# Substitutions in a minibinder against a hydrogenase maturation protease

The binder covers a largely nonpolar patch on a bacterial hydrogenase maturation protease, formed by two helical stretches and their neighboring loops. The binder itself has 66 residues in three helices.

Target sequence: MSGASTAEAPGRGTLPATAGTLVIGLGNPVLGDDGVGWLVVRRADARWAEARRARAPGVDFDLLAVGGLALMERLVGARRAILVDAVLTGLDPAGTVRLLEPGTIPGRDATHLDSPHDVTLRTALELGRTLGAALPDEIAIVTIEAQRVGEFTERLTPAVAAAVPGAVEQVLALLGDR

Starting binder: SMTKEELAREVLKEYYFQLVDYTGGKMSFEELLEIMIEVLDKYAEFFKKYPEVPFSEFLKQLKERQ

Backbone model:
């Protein structure tokens, strides 16, 4: 007794696949500075397309406002991922851009980004391990220190907005450094 | 590392309304959490065969079998 006439159709609802480098903006574009990752990735995507159109294969860009399971699903199959995310550590001035790798910063929680999405990345990695998913060999994280998140607005604070060009250059540098 | 319950809590936060829809509503949080643990166990077996099918589609297929 099947519940639906379209149930069991193979291939329906399959995940998009990226075999090379995947650049993901994390965050929520209507929660103030929490949207900065989306803006950086949109701009990096546009700059990459203009400069590298004939070389576009092997690099995909995406924007996610999701939890760890959906992040894991998007990562599966990529050889490399570059994540762009806001952090609210209080340890750096707002607008500070940093390049991090999971497990590369001993003594400071290496996987802790102190952002709404810190648990998201940890959950994605743990689910991938538990499921045996093919996660990327390399994950780079470009962080932008936020000043204010949680307000219902698309606007970035001035310090975070000013950081966007430098963060875009960091993403493009990572892509050129293949 | 995360426990099975911790993982299920995070996935439940992500898929709360879809799980409520799957269960037909009117479940306590504790009942939803236990159901999510069971769903994730089933998903782990499903993933071995169909890793390209997203969890949201898997959950829809589970509902359709009810």
């Amino acid at each position: 007794m099947s519940g639906a006439s379209t149930a069991e159709a193979p291939g329906r609802g399959t995940l998009p696949a990226t075999a090379g480098t995947l650049v993901i903006g994390l965050g929520n574009p209507v929660l103030g500075d929490d949207g900065v990752g989306w803006l950086v990735v949109r701009r990096a995507d546009a700059r990459w397309a203009e400069a590298r159109r004939a070389r576009a294969p092997g690099v995909d860009f995406d924007l996610l406002a999701v939890g760890g399971l959906a992040l894991m699903e998007r990562l599966v199959g990529a050889r490399r991922a570059i994540l762009v995310d806001a952090v609210l550590t209080g340890l750096d001035p707002a607008g500070t851009v940093r390049l991090l790798e999971p497990g590369t910063i001993p003594g400071r929680d290496a996987t802790h980004l102190d952002s709404p999405h810190d648990v998201t990345l940890r959950t994605a990695l743990e689910l991938g391990r538990t499921l045996g998913a093919a996660l990327p060999d390399e994950i780079a994280i470009v962080t932008i220190e936020a000043q204010r998140v949680g307000e219902f607005t698309e606007r970035l604070t001035p310090a975070v907005a000013a950081a966007v060009p430098g963060a875009v250059e960091q993403v493009l540098a990572l892509l050129g450094d293949r | 590392s995360m426990t099975k319950e911790e993982l299920a809590r995070e996935v439940l936060k992500e898929y709360y309304f879809q799980l409520v829809d799957y269960t037909g509503g009117k479940m306590s949080f504790e009942e939803l959490l236990e159901i999510m643990i069971e769903v994730l166990d089933k998903y782990a077996e499903f993933f071995k065969k169909y890793p390209e099918v997203p969890f949201s589609e898997f959950l829809k297929q589970l509902k359709e079998r009810q």

All structures and binding outcomes here are computed, and none has been measured. Each variant is built on the best design so far and compared with it, and substitutions are carried forward only when the prediction improves.

## E14K and E64D

In helix 1, binder E14 hydrogen bonds to the target backbone at G67, G68, L69 and A70. E64, in helix 3, has no steady contact. With E14K and E64D, the binder is predicted to be a far looser one than the starting design. No reliable pose emerges. A carboxylate suits backbone NH groups at the start of a helix, and lysine probably fails because it cannot accept their hydrogen bonds.

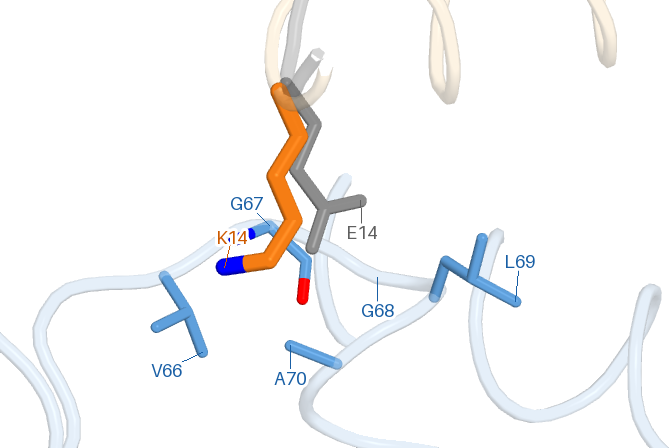
E14K laid onto the earlier pose beside target V66 to A70, with the old side chain gray, the new one orange and target residues blue. Dashes in these pictures mark polar contacts in a single prediction; the text counts only contacts that most of the models share.

## E10D and F47M

Binder E10 lies against target V119 and T123, while F47, in helix 2, rests on target L131 and A133. Predicted affinity after E10D and F47M stands far below that of the starting design, and the binder's placement becomes uncertain. The shorter aspartate or the loss of the flat aromatic ring could be responsible.

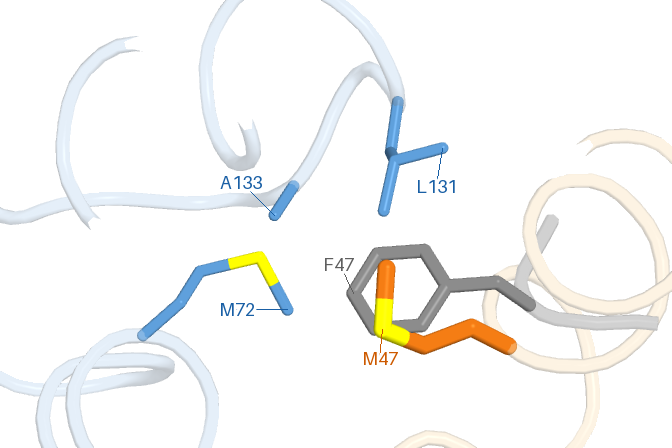
F47M near target M72, L131 and A133.

## E64D and R65L

Neither E64 nor R65, at the end of binder helix 3, holds a steady contact. Where E64D and R65L are made, modelled affinity is roughly preserved. The new side chains also stay clear of the target, which probably explains the tolerance.

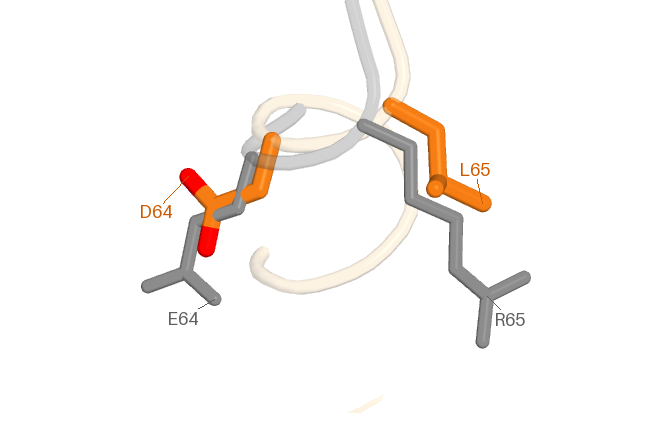
E64D and R65L, with the old binder laid onto the new pose and no target residue close enough to draw.

## M2K and E10I

Binder M2, in the opening loop, touches target T123 and E126, next to the patch under E10. The M2K and E10I variant should bind much less tightly than the starting design. It has no dependable pose. Lysine puts a charge where methionine packed, and isoleucine replaces a long polar side chain with a branched one, so either may disturb this edge.

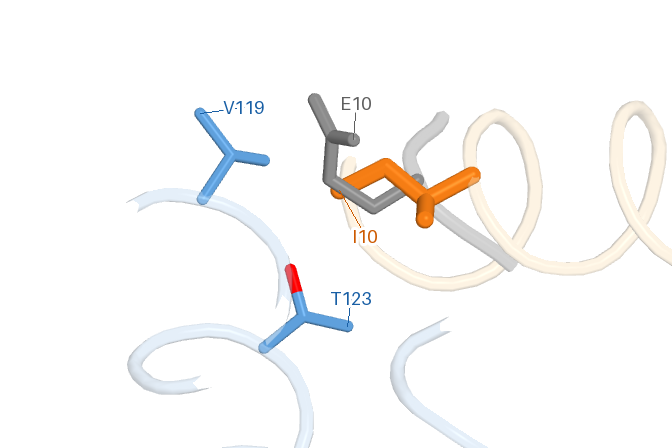
E10I near target V119 and T123.

## L62K and E64A

L62 and E64, in binder helix 3, make no lasting contact with the target. After L62K and E64A, predicted affinity is higher, and this becomes the best design so far. Neither new residue engages the target, but the pose shifts. Binder L7 gains target T130, and binder L40 gains target L127 and L131. Meanwhile, M2 loses target T123, and E10 loses target V119 and T123. The benefit appears indirect and cannot be assigned to either substitution.

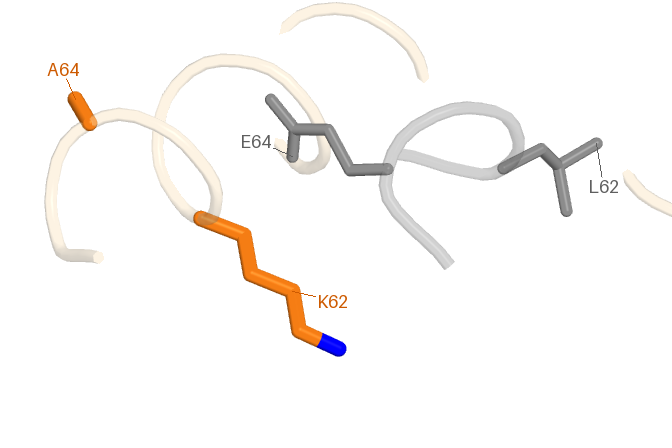
L62K and E64A, with the old binder laid onto the new pose and no target residue close enough to draw.

## E52K and R65K

In this pose, binder loop residue E52 touches target A134, and binder R65 forms a salt bridge with target E8. With E52K and R65K, the binder is expected to hold about as tightly as the best design so far. K52 keeps the contact, the salt bridge disappears, and binder V53 picks up target L15. Neither the charge at 52 nor the bridge seems essential.

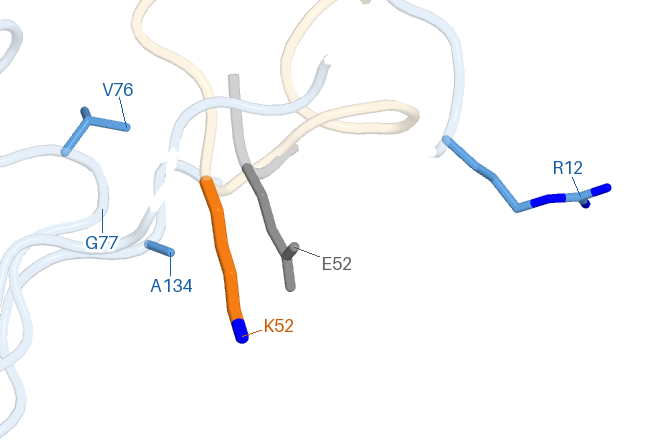
E52K near target R12, V76, G77 and A134.

## L40Y and A44M

In binder helix 2, L40 sits against target L127 and L131, and A44 also meets target L131. Computed affinity after L40Y and A44M falls far below that of the best design so far, with no trustworthy pose. Both substitutions add bulk, which may crowd the target's leucines.

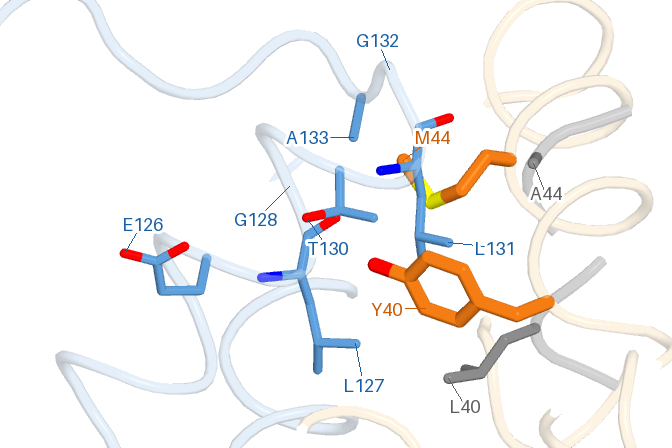
L40Y and A44M laid onto the earlier pose near target L127, T130 and L131.

## F29E and Y50H

F29, in binder helix 2, has no steady contact, while loop residue Y50 lies on target A9 and P10. Where F29E and Y50H are made, predicted affinity climbs, giving a new best design so far. Neither new side chain holds on to the target, and the pose moves again. Binder M2 gains target R122 and T123, and binder L7 trades target T130 for T123. Binder L40 leaves target L127 and L131. Closer seating of the binder's N-terminal end may account for the gain.

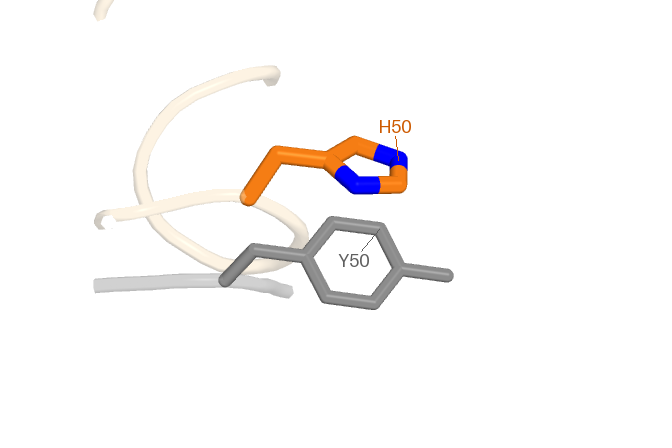
Y50H, with the old binder laid onto the new pose and no target residue close enough to draw.

## M27D and H50Y

Binder loop residues M27 and H50 both lack steady contacts. The M27D and H50Y variant should bind about as well as the best design so far. Neither replacement engages the target. Restoring tyrosine at little cost hints that F29E mattered more in the previous gain, although M27D clouds the comparison.

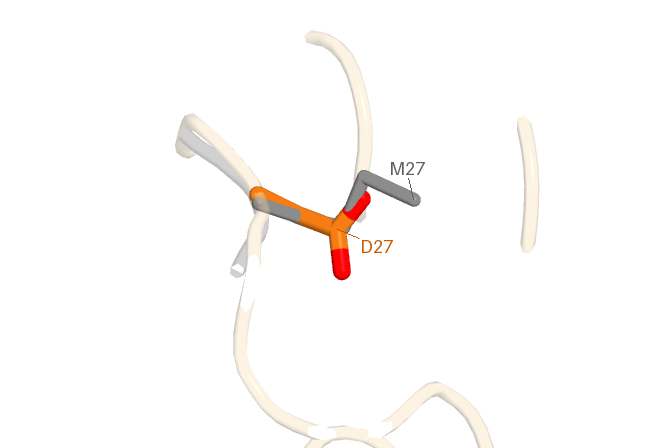
M27D, with no target residue close enough to draw.

## Y15W and P51T

Y15, in binder helix 1, leans on target L69, whereas loop residue P51 has no steady partner. After Y15W and P51T, modelled affinity is much lower and the pose is unresolved. Tryptophan may be too large for this site, or losing proline may loosen the loop.

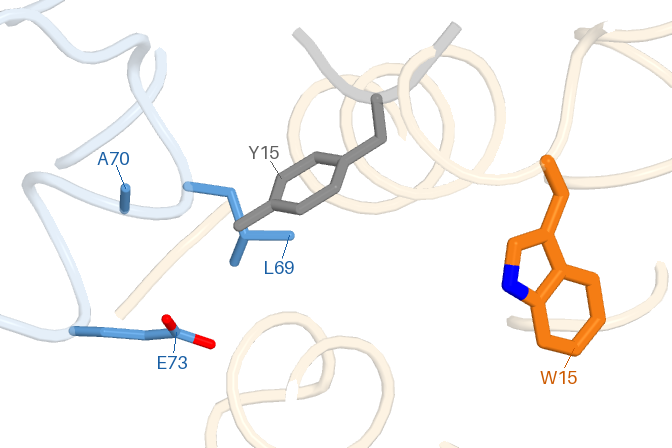
Y15W laid onto the earlier pose near target L69, A70 and E73.

## E52I and V53L

Binder E52 now only grazes target G13, and its loop neighbor V53 has no steady contact. With E52I and V53L, the binder is predicted to be far looser than the best design so far. I52 settles against target L15, while L53 stays unengaged. These contacts do not explain the loss.

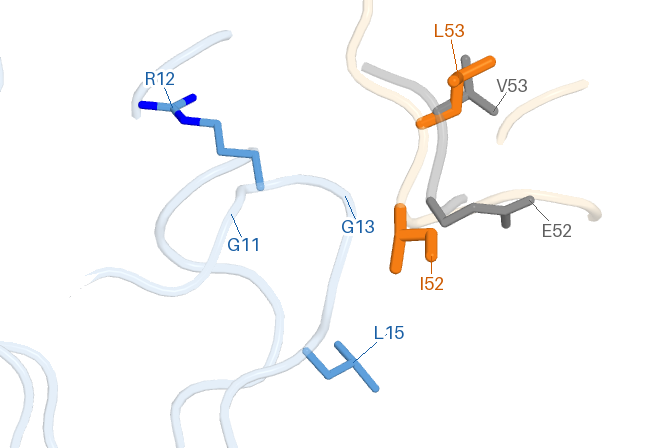
E52I and V53L near target G11, R12, G13 and L15.

## E10I and E52V

Binder E10 is back against target V119 and T123, and E52 brushes target G13. Predicted affinity after E10I and E52V stands far below that of the best design so far. No convincing pose is found. Every variant that replaces E10 fares badly, suggesting that glutamate's length and polar tip both matter, but each also carries another substitution.

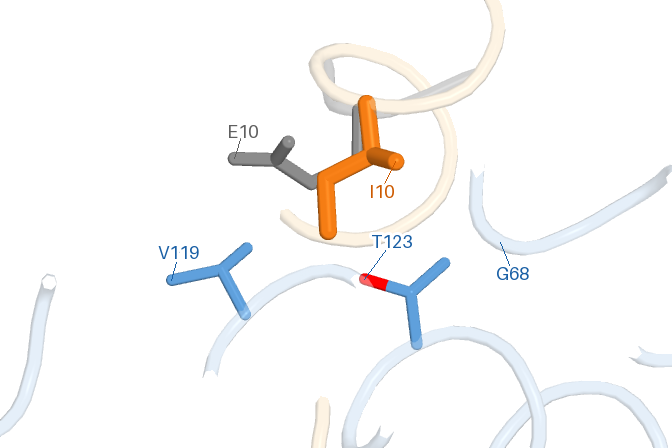
E10I laid onto the earlier pose near target G68, V119 and T123.

## E52G and P54S

Binder E52 lies lightly on target G13, and P54, in the same loop, skims target R12 and E73. Where E52G and P54S are made, computed affinity is about the same. G52 makes glancing contact with target G13, T14 and L15, and S54 rests on target L15. This loop seems able to accommodate small residues.

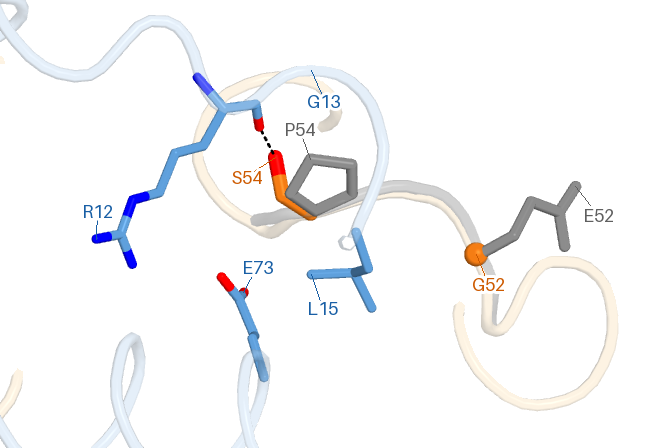
E52G and P54S near target R12, G13, L15 and E73, with the old binder laid onto the new pose.

## S1H and M2E

Binder S1 just reaches target E126, while M2 lies across target R122, T123 and E126. The S1H and M2E variant should bind far less tightly than the best design so far. Neither new residue keeps a steady contact. Together with the M2K variant, this suggests that position 2 needs nonpolar packing and suits neither charge, though S1H may contribute.

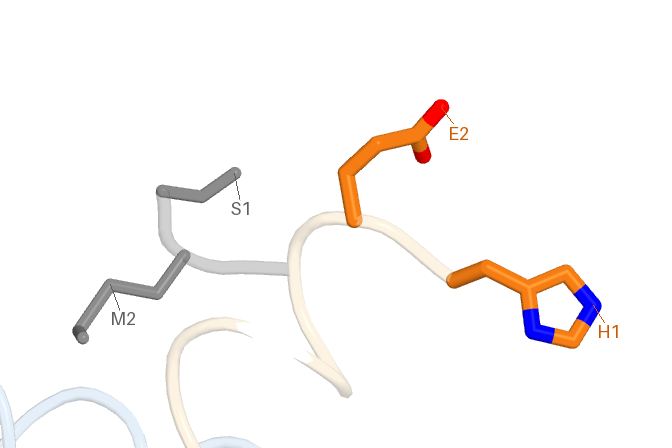
S1H and M2E, with the old binder laid onto the new pose and no target residue close enough to draw.

## Y43W and P54F

Y43, in binder helix 2, rests against target L131, and P54 lightly touches target R12 and E73. After Y43W and P54F, predicted affinity is much lower, and the binder cannot be placed with confidence. Either larger aromatic side chain may obstruct the fit.

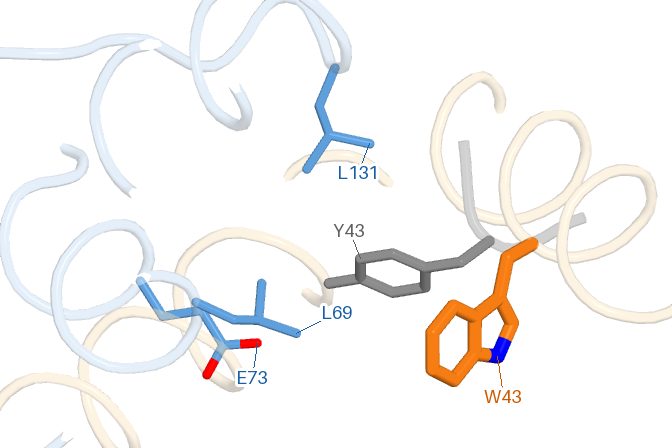
Y43W laid onto the earlier pose near target L69, E73 and L131.

## S1I and E14K

Binder S1 sits at the fringe of target E126, and E14 retains its hydrogen bonds to the target backbone from G67 to A70. With S1I and E14K, the binder is predicted to be far looser than the best design so far, and it lacks a credible pose. Both E14K variants behave alike despite different accompanying substitutions, which points to the lost carboxylate.

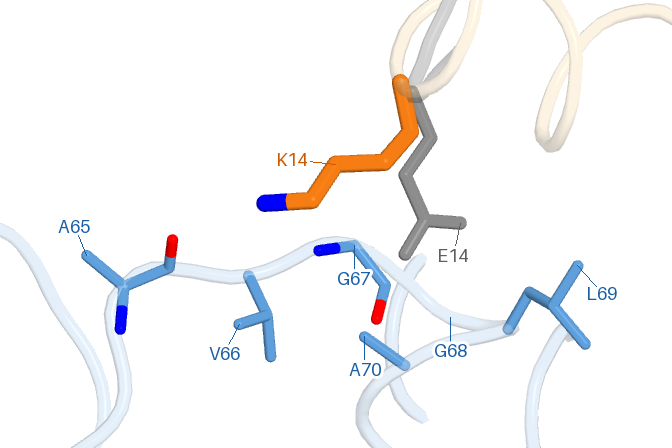
E14K laid onto the earlier pose beside target A65 to A70.

## The design with F29E, Y50H, L62K and E64A

The best design overall carries these four substitutions. It is predicted to bind far better than the starting design, with a confidently modelled interface.

Final binder: SMTKEELAREVLKEYYFQLVDYTGGKMSEEELLEIMIEVLDKYAEFFKKHPEVPFSEFLKQKKARQ

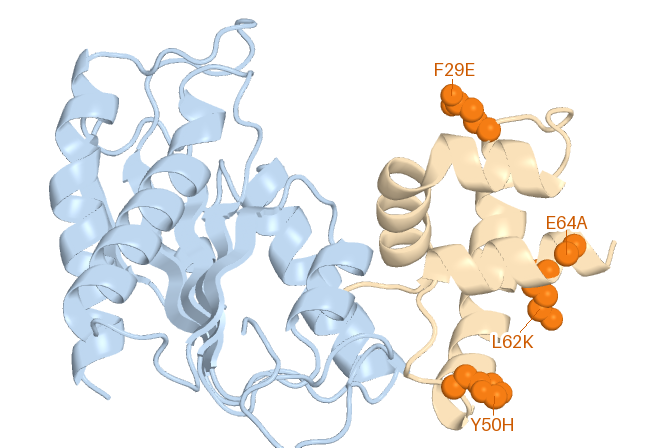
The whole final complex, with the target pale blue, the binder pale orange and side chains that differ from the start as orange spheres.

## What the target wants from a binder

The predictions favor a glutamate at binder position 14, accepting hydrogen bonds from the target backbone at G67 to A70. Around it, nonpolar and aromatic side chains cover the target's leucines. Binder V11, Y15 and F55 meet target L69, binder L7 and V11 meet target L127, and binder Y43 and F47 meet target L131. The backbone of F55 also hydrogen bonds to target E73. Along the adjoining edge, the predictions favor methionine at position 2, against target R122, T123 and E126, and glutamate at position 10, against target V119 and T123.

They disfavor lysine at 14, charge at 2, a shorter or branched side chain at 10, and added bulk near target L69 and L131. Because the substitutions come in pairs, these preferences remain inferences. The predicted gains come from positions that end up without steady target contact, so the favored approach is to preserve the contacting side chains and vary those outside the interface.